# Binder mutations against a bacterial Ig-like domain-containing protein

The target was a bacterial Ig-like domain-containing protein.

Target sequence: MVISIKRGDKFPVTFTVNHDLASATTRLIVRHLTRDGVFAQLAHTVTDAATGQVRYNLDGTWAIGKHYIELEITQAGEIRTAPSVDQFVIRIVEDLDTH

Starting minibinder: QRVYLRFVASARDAARDLKGRTRTITAFLGDDDSYRITLTVRYDAAKDVVTLTESIENLVPDEGPLNVSETFEFSLDAPFEVELEDD

Modelled complex:
Amino acid sequence: MVISIKRGDKFPVTFTVNHDLASATTRLIVRHLTRDGVFAQLAHTVTDAATGQVRYNLDGTWAIGKHYIELEITQAGEIRTAPSVDQFVIRIVEDLDTH
Amino acid sequence: QRVYLRFVASARDAARDLKGRTRTITAFLGDDDSYRITLTVRYDAAKDVVTLTESIENLVPDEGPLNVSETFEFSLDAPFEVELEDD
Repeated sequence: MVISIKRGDKFPVTFTVNHDLASATTRLIVRHLTRDGVFAQLAHTVTDAATGQVRYNLDGTWAIGKHYIELEITQAGEIRTAPSVDQFVIRIVEDLDTH
Repeated sequence: QRVYLRFVASARDAARDLKGRTRTITAFLGDDDSYRITLTVRYDAAKDVVTLTESIENLVPDEGPLNVSETFEFSLDAPFEVELEDD
């Protein structure tokens, strides 16, 4: 499932997993699908660890195209990725008559 | 199968059309429709925003995958377009 967002728009995003994030280290990872090799770690805040809630901001600087978003959770020596099936995809589109 | 869902041109127009209601689209993926994907659009009067939530839920009670959701908040002056694309 793909959510399309016009380039330049800024807004907060809440990411929730069904897992207690207490004592976890979290990395929010974005990878641009068509632009080679760019992994980025997004700044984020764990807003409610007990309910698995994390917040980040879409800051209007993302390149055109599809981006995969994943939360990497390191806890008790284990690393897990959410979502573990499928992927969240954000597509950045031009503000004008492209497509 | 492609499914297009397109609301109005702005979150303000969506909030007007959604007043008192929530609109939800559900799709199923995986072998034997084992995963439910939900897209929900609603007006949050407390924050005065339109929210869009995408959720992935494991419907088979095998504890492997995490259930996740992602919620976007749109101020009423923001452009608002939502597209459900299925390969």

All structures and binding effects here are model predictions, and experiments might show something different.

## The central strand and its neighbors

L66I + E70K scored far below the starting design. Binder loop residue Leu66 had rested against target His19 and Arg80, while Glu70, on strand 5, lay against target Val13, Phe15 and Phe88 and hydrogen-bonded to Tyr56. The mutant could not be placed confidently on the target. A lysine charge may suit that largely hydrophobic site poorly, but neither mutation was tested alone.

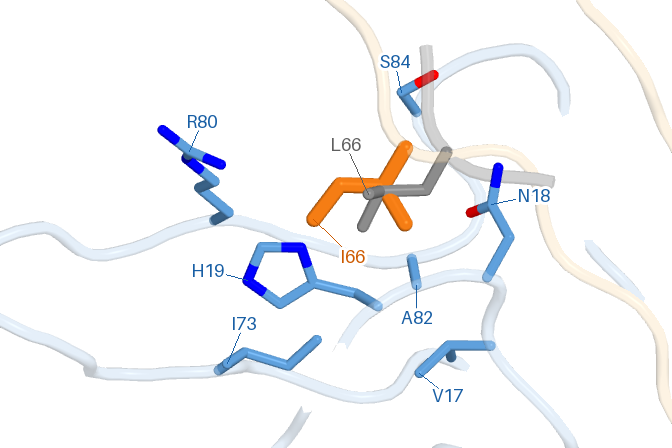
L66I near target His19, Arg80 and Ala82, with the old side chain gray, the new one orange and target residues blue. The close-ups each come from a single predicted structure, whose polar contacts are dashed; the text goes by what most predictions agree on, which may be fewer bonds.

E54M + F72K was also predicted to bind far worse. Binder Glu54, on strand 4, had touched target Met1 and Phe88, and Phe72, on strand 5, had nestled among target Ile3, Ile5, Val13 and Ile90. Again no reliable binding arrangement emerged. Putting a charge into that nonpolar cluster was the likelier cause, though this was an inference.

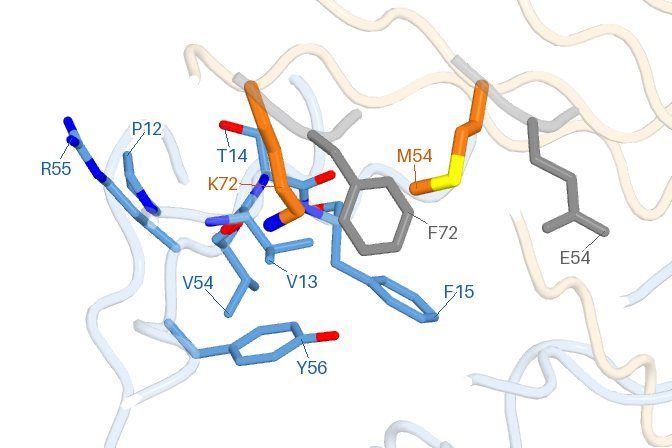
F72K and E54M, with the mutant laid onto the parent's pose, near target Pro12, Val13, Phe15 and Tyr56.

For F74L, the predicted effect was positive, and the mutant became the parent. On strand 5, leucine kept the contact that phenylalanine had made with target Phe11. Elsewhere, binder Glu73 gained contact with target Pro12, and binder Val82 with target Met1. The smaller side chain may have let the surrounding strands settle closer.

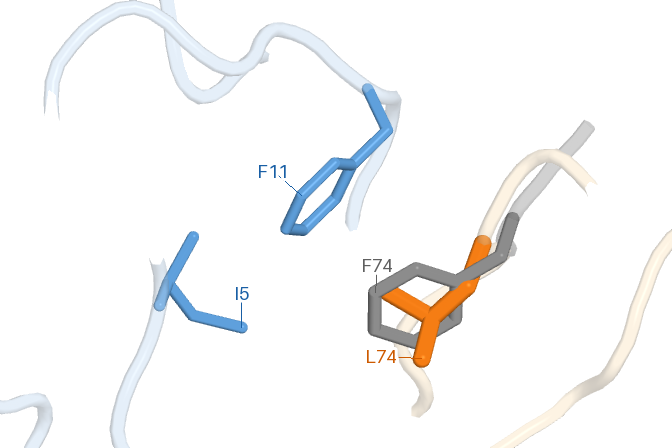
F74L beside target Ile5 and Phe11.

E70Q + A78T scored above that parent, and both mutations were carried forward. Binder Gln70 kept the contacts with target Val13, Phe15 and Phe88 and the hydrogen bond to Tyr56. Binder loop residue 78 had grazed target Asp9 and now brushed Phe11 too, while binder Leu66 reached target Val17. A neutral amide is plausibly easier to bury than a carboxylate, but the two contributions were not separated.

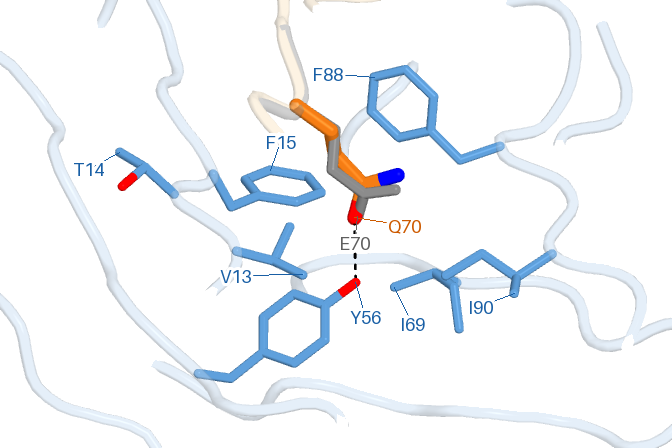
E70Q among target Val13, Phe15, Tyr56 and Phe88.

I56Y was inferior by the score. On binder strand 4, isoleucine had sat against target Pro83 and Phe88. Tyrosine kept both, reached target Asp86 and hydrogen-bonded to the Gln87 backbone. However, binder Tyr35 lost the contact and hydrogen bond it had by then formed with Asp86, and binder Leu66 left target Val17. The larger ring apparently gained its contacts at a neighbor's expense.

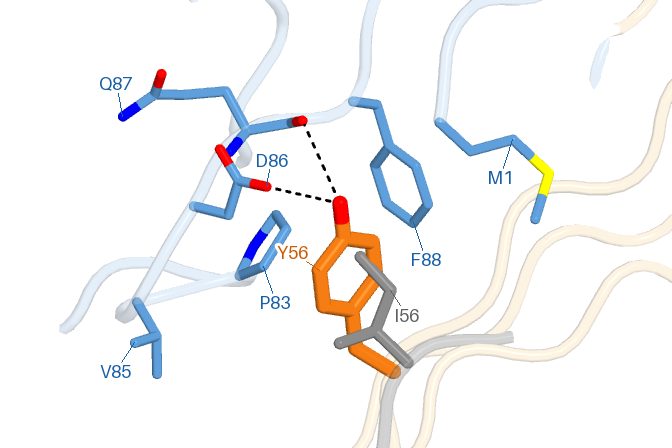
I56Y beside target Pro83, Asp86, Gln87 and Phe88.

## Strand 6 and the target's termini

R21E + P79E was predicted to bind far better and became the new parent. Binder loop residue 21 had no lasting target contact in either form. On strand 6, Pro79 had simply touched target Lys6, whereas Glu79 formed a salt bridge with it and hydrogen-bonded to target Thr98, despite sitting near the like-charged Asp95. Replacing proline also restores a backbone NH, which generally suits a strand. That, the new side-chain contacts or an indirect effect of Glu21 could have contributed.

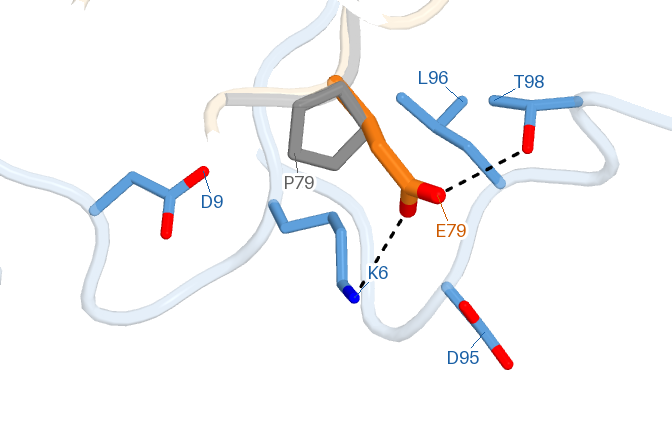
P79E near target Lys6, Asp95 and Thr98.

The predicted effect of E79K + E81D was negative. Binder Lys79 traded the salt bridge with target Lys6 for one with Asp97 and lost Thr98. Farther along strand 6, Asp81 kept the backbone pairing with target Ser4 but lost Glu81's additional hydrogen bond to Ser4 and its salt bridge to target Arg91. Aspartate, one carbon shorter, probably could not reach, although Lys79 may have shared the blame.

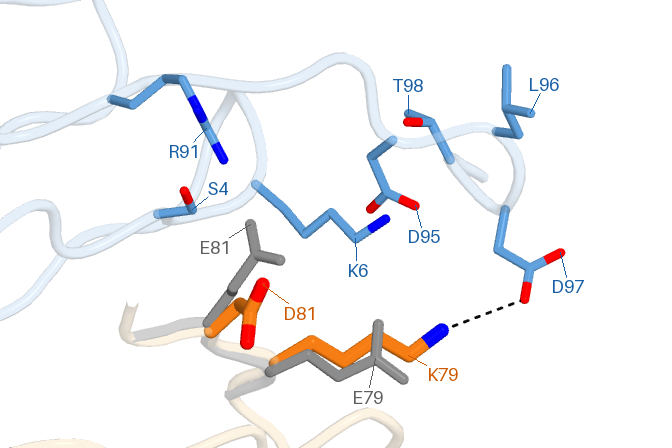
E79K and E81D near target Ser4, Lys6, Arg91 and Asp97.

L52V + E79P scored far below the parent. On binder strand 4, Val52 made firmer contact with target Ile3 than leucine had. The restored proline still touched target Lys6 but lost the salt bridge and the bond to Thr98, and binder Tyr35 let go of target Asp86. Because Glu21 was still present, the drop suggested that proline at 79 was unfavorable, though a cost from Val52 could not be excluded.

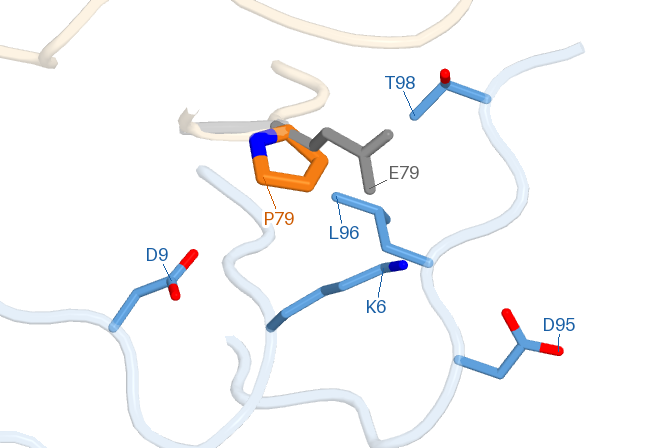
E79P near target Lys6, Asp95 and Thr98.

## Around target Phe88 and its preceding loop

V68L was predicted to bind worse. On binder strand 5, valine had fitted among target Phe15, Val17, Ala82, Pro83 and Phe88. Leucine lost Phe15, binder Ile56 shifted from target Pro83 toward Gln87, and binder Tyr35 lost its hold on target Asp86. The site seemed to prefer a compact, beta-branched side chain, with extra length displacing the neighbors.

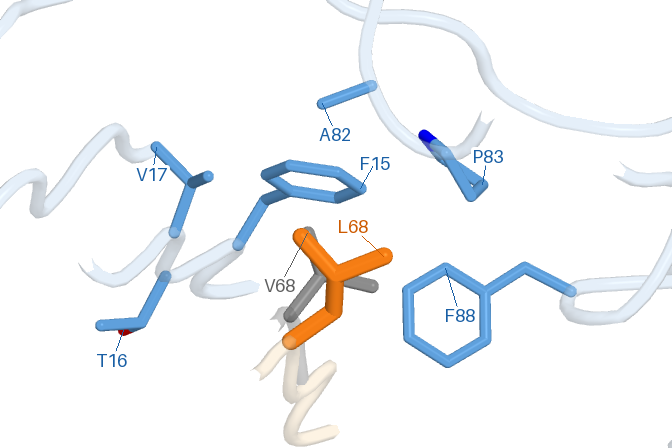
V68L among target Phe15, Val17, Ala82, Pro83 and Phe88.

S10K + Y35H scored about level with the parent, which was kept. On binder strand 1, Ser10 had only skimmed target Thr98, and lysine found no steady partner. On strand 3, His35 reproduced tyrosine's contacts with target Val85 and Asp86, including the hydrogen bond. Either polar ring appeared able to serve there.

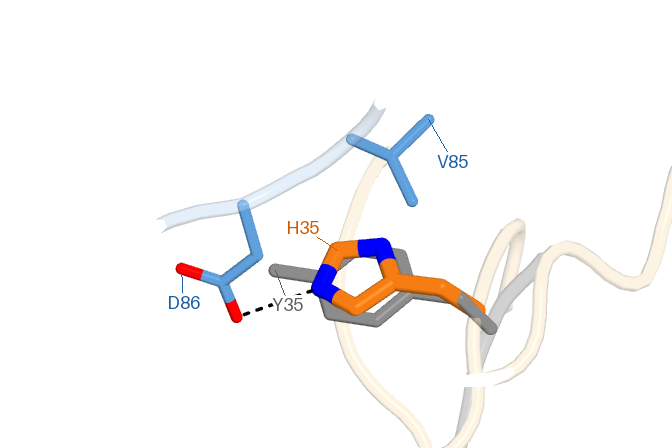
Y35H beside target Val85 and Asp86.

Q70W made little predicted difference and was not adopted. Tryptophan gave up the hydrogen bond to target Tyr56, kept Val13, Phe15 and Phe88, and extended to Ile3, Ile69, Val89 and Ile90. Binder Val68 meanwhile lost target Phe15. The site had room for a large ring, but the added packing may only have offset those losses.

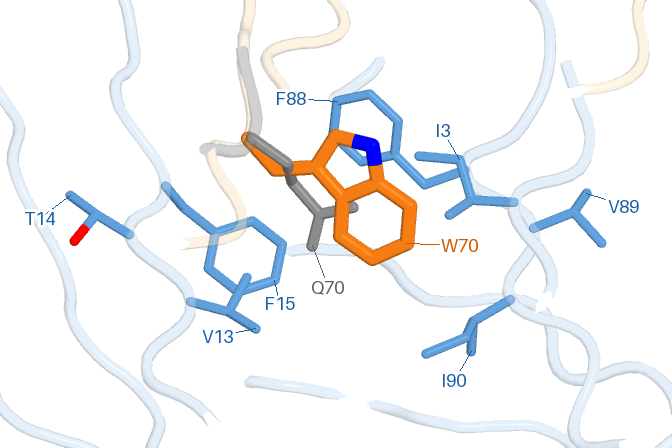
Q70W among target Ile3, Val13, Phe15, Phe88 and Ile90.

## The two ends of the target chain

E79A was neither superior nor inferior by the score, so Glu79 stayed. Alanine lost the interactions with target Lys6 and Thr98, removed the like-charge pairing with Asp95, and touched Leu96 instead. The salt bridge was therefore dispensable. The earlier large gain may have owed more to removing proline than to adding an acid.

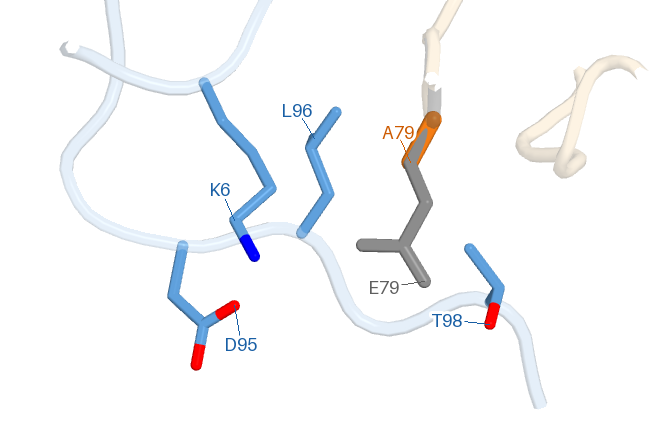
E79A near target Lys6, Leu96 and Thr98.

A9L + E54W scored below the parent. On binder strand 1, Leu9 lost alanine's faint contact with target Thr98. Trp54 kept target Met1 and Phe88 and added Ile3, Gln87 and Val89, while binder Glu79 lost its hydrogen bond to Thr98. The contacts did not clearly explain the decline, and either larger side chain could have been responsible.

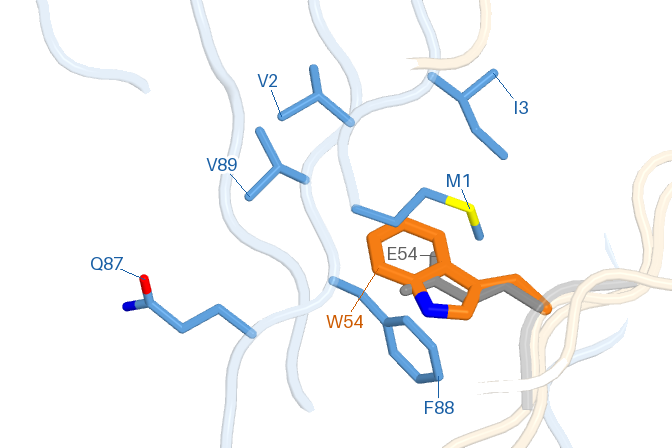
E54W near target Met1, Ile3, Gln87, Phe88 and Val89.

L39V + E81D likewise had a negative predicted effect. Shortening binder Leu39, on strand 3, left only a glancing contact with target Met1. Asp81 again kept its backbone pairing but lost the extra bond to target Ser4 and the bridge to Arg91, and binder Glu79 lost its bond to target Thr98. A second decline with Asp81 strengthened the case for glutamate's reach without isolating it.

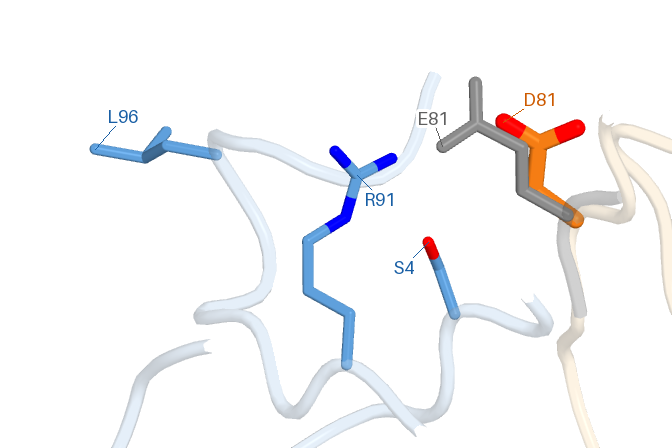
E81D near target Ser4 and Arg91.

## The binder loop and the paired strands

I56L + L66F was predicted to bind about as well as the parent and was not retained. Binder Leu56 kept target Pro83 and Phe88 and added Asp86. Phe66 kept leucine's contacts with target His19, Arg80 and Ala82 and spread to Val17, Ile73 and Thr81, but binder Gly64 lost its backbone hydrogen bond to Arg80. The broader packing brought no net benefit.

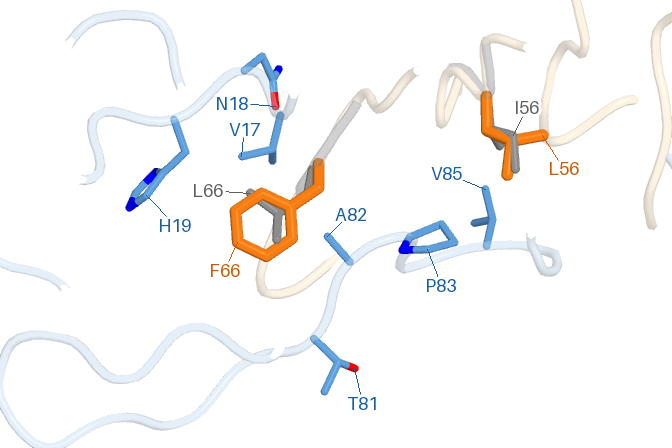
L66F and I56L near target Val17, His19, Ala82 and Pro83.

G64W + E79N also scored much like the parent, which remained in place. In the binder loop, Trp64 replaced glycine's backbone bond to target Arg80 with packing against His19, Ile73 and Arg80. Binder Leu66 lost its own contacts there, so one residue seemed to take over from another. Asn79, like alanine, exchanged target Lys6 and Thr98 for Leu96.

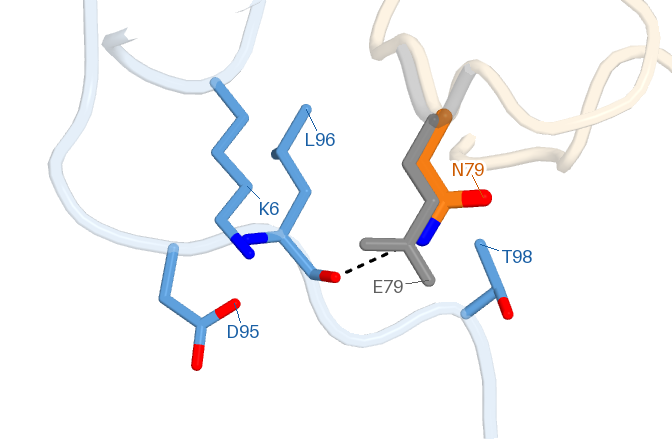
E79N near target Lys6, Leu96 and Thr98.

For E79D + E83M, the predicted effect was neutral, and neither mutation was kept. Binder Asp79 held the salt bridge to target Lys6 and touched Leu96 and Thr98, though without the hydrogen bond. Binder residue 83, also on strand 6, paired with target Val2 through its backbone before and after, which probably explained the tolerance for methionine.

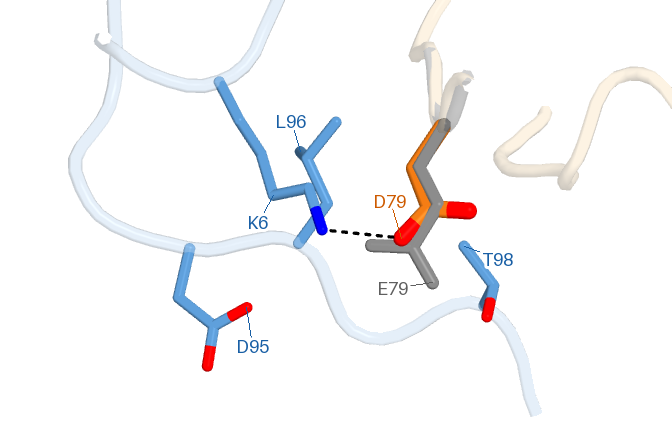
E79D near target Lys6, Asp95, Leu96 and Thr98.

Q70M + L84M scored about the same as the parent and was not taken forward. Binder Met70 lost the bond to target Tyr56, kept Val13, Phe15 and Phe88, and added Ile90, while binder Val68 lost Phe15. On strand 6, Met84 touched target Met1 as leucine had. As with tryptophan, hydrophobic packing at 70 seemed able to stand in for the hydrogen bond.

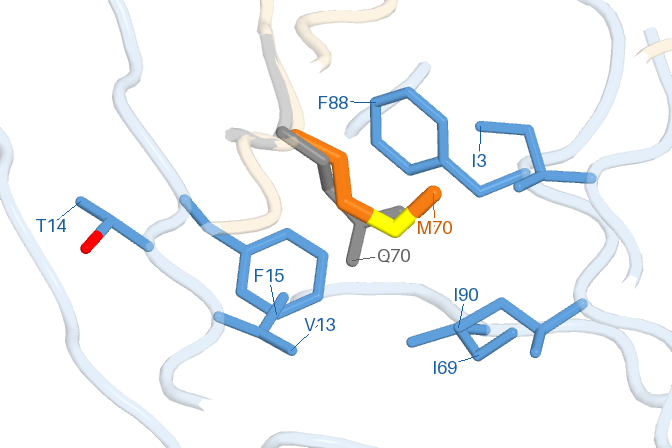
Q70M among target Val13, Phe15, Phe88 and Ile90.

## What the target wants from a binder

The best design carried R21E + E70Q + F74L + A78T + P79E. It had a confidently modelled interface and was predicted to bind far better than the starting design.

Final sequence: QRVYLRFVASARDAARDLKGETRTITAFLGDDDSYRITLTVRYDAAKDVVTLTESIENLVPDEGPLNVSQTFELSLDTEFEVELEDD

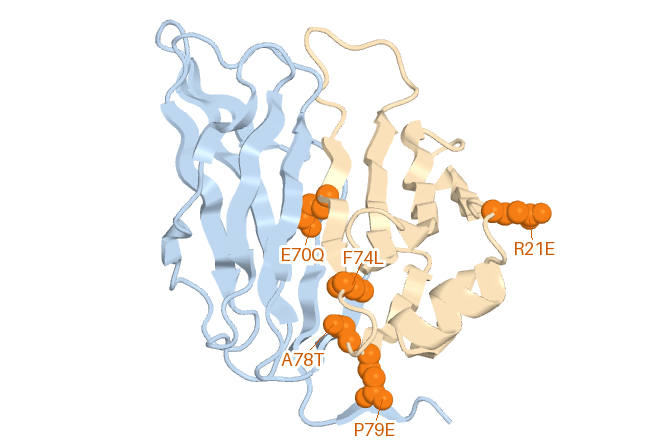
The final complex, with the target pale blue, the binder pale orange and side chains that differ from the start as orange spheres.

The predictions favored a binder that paired backbones with two target strands: binder residues 67 to 73 ran along target Asn18 to Pro12, and binder 81 and 83 met target Ser4 and Val2. Between them, the target's hydrophobic surface suited compact valine at binder 68, an uncharged residue at 70 (glutamine, tryptophan or methionine), phenylalanine at 72, and leucine over phenylalanine at 74. Leucines at binder 39 and 84 covered target Met1.

At the edges, the predictions favored an aliphatic residue at binder 56, a hydrophobic one at 66, and a hydrogen-bonding ring at 35 facing target Asp86. Glutamate at binder 81 had the length to reach target Arg91. Binder position 79 accepted glutamate, aspartate, asparagine or alanine, so its charge was optional.

The clearest single changes to avoid were leucine at binder 68 and tyrosine at 56. Paired mutants also argued, less directly, against lysine at 70 or 72, proline or lysine at 79, and aspartate at 81. Larger side chains often reached more of the target without improving predicted binding, and several cost a neighboring residue its contacts.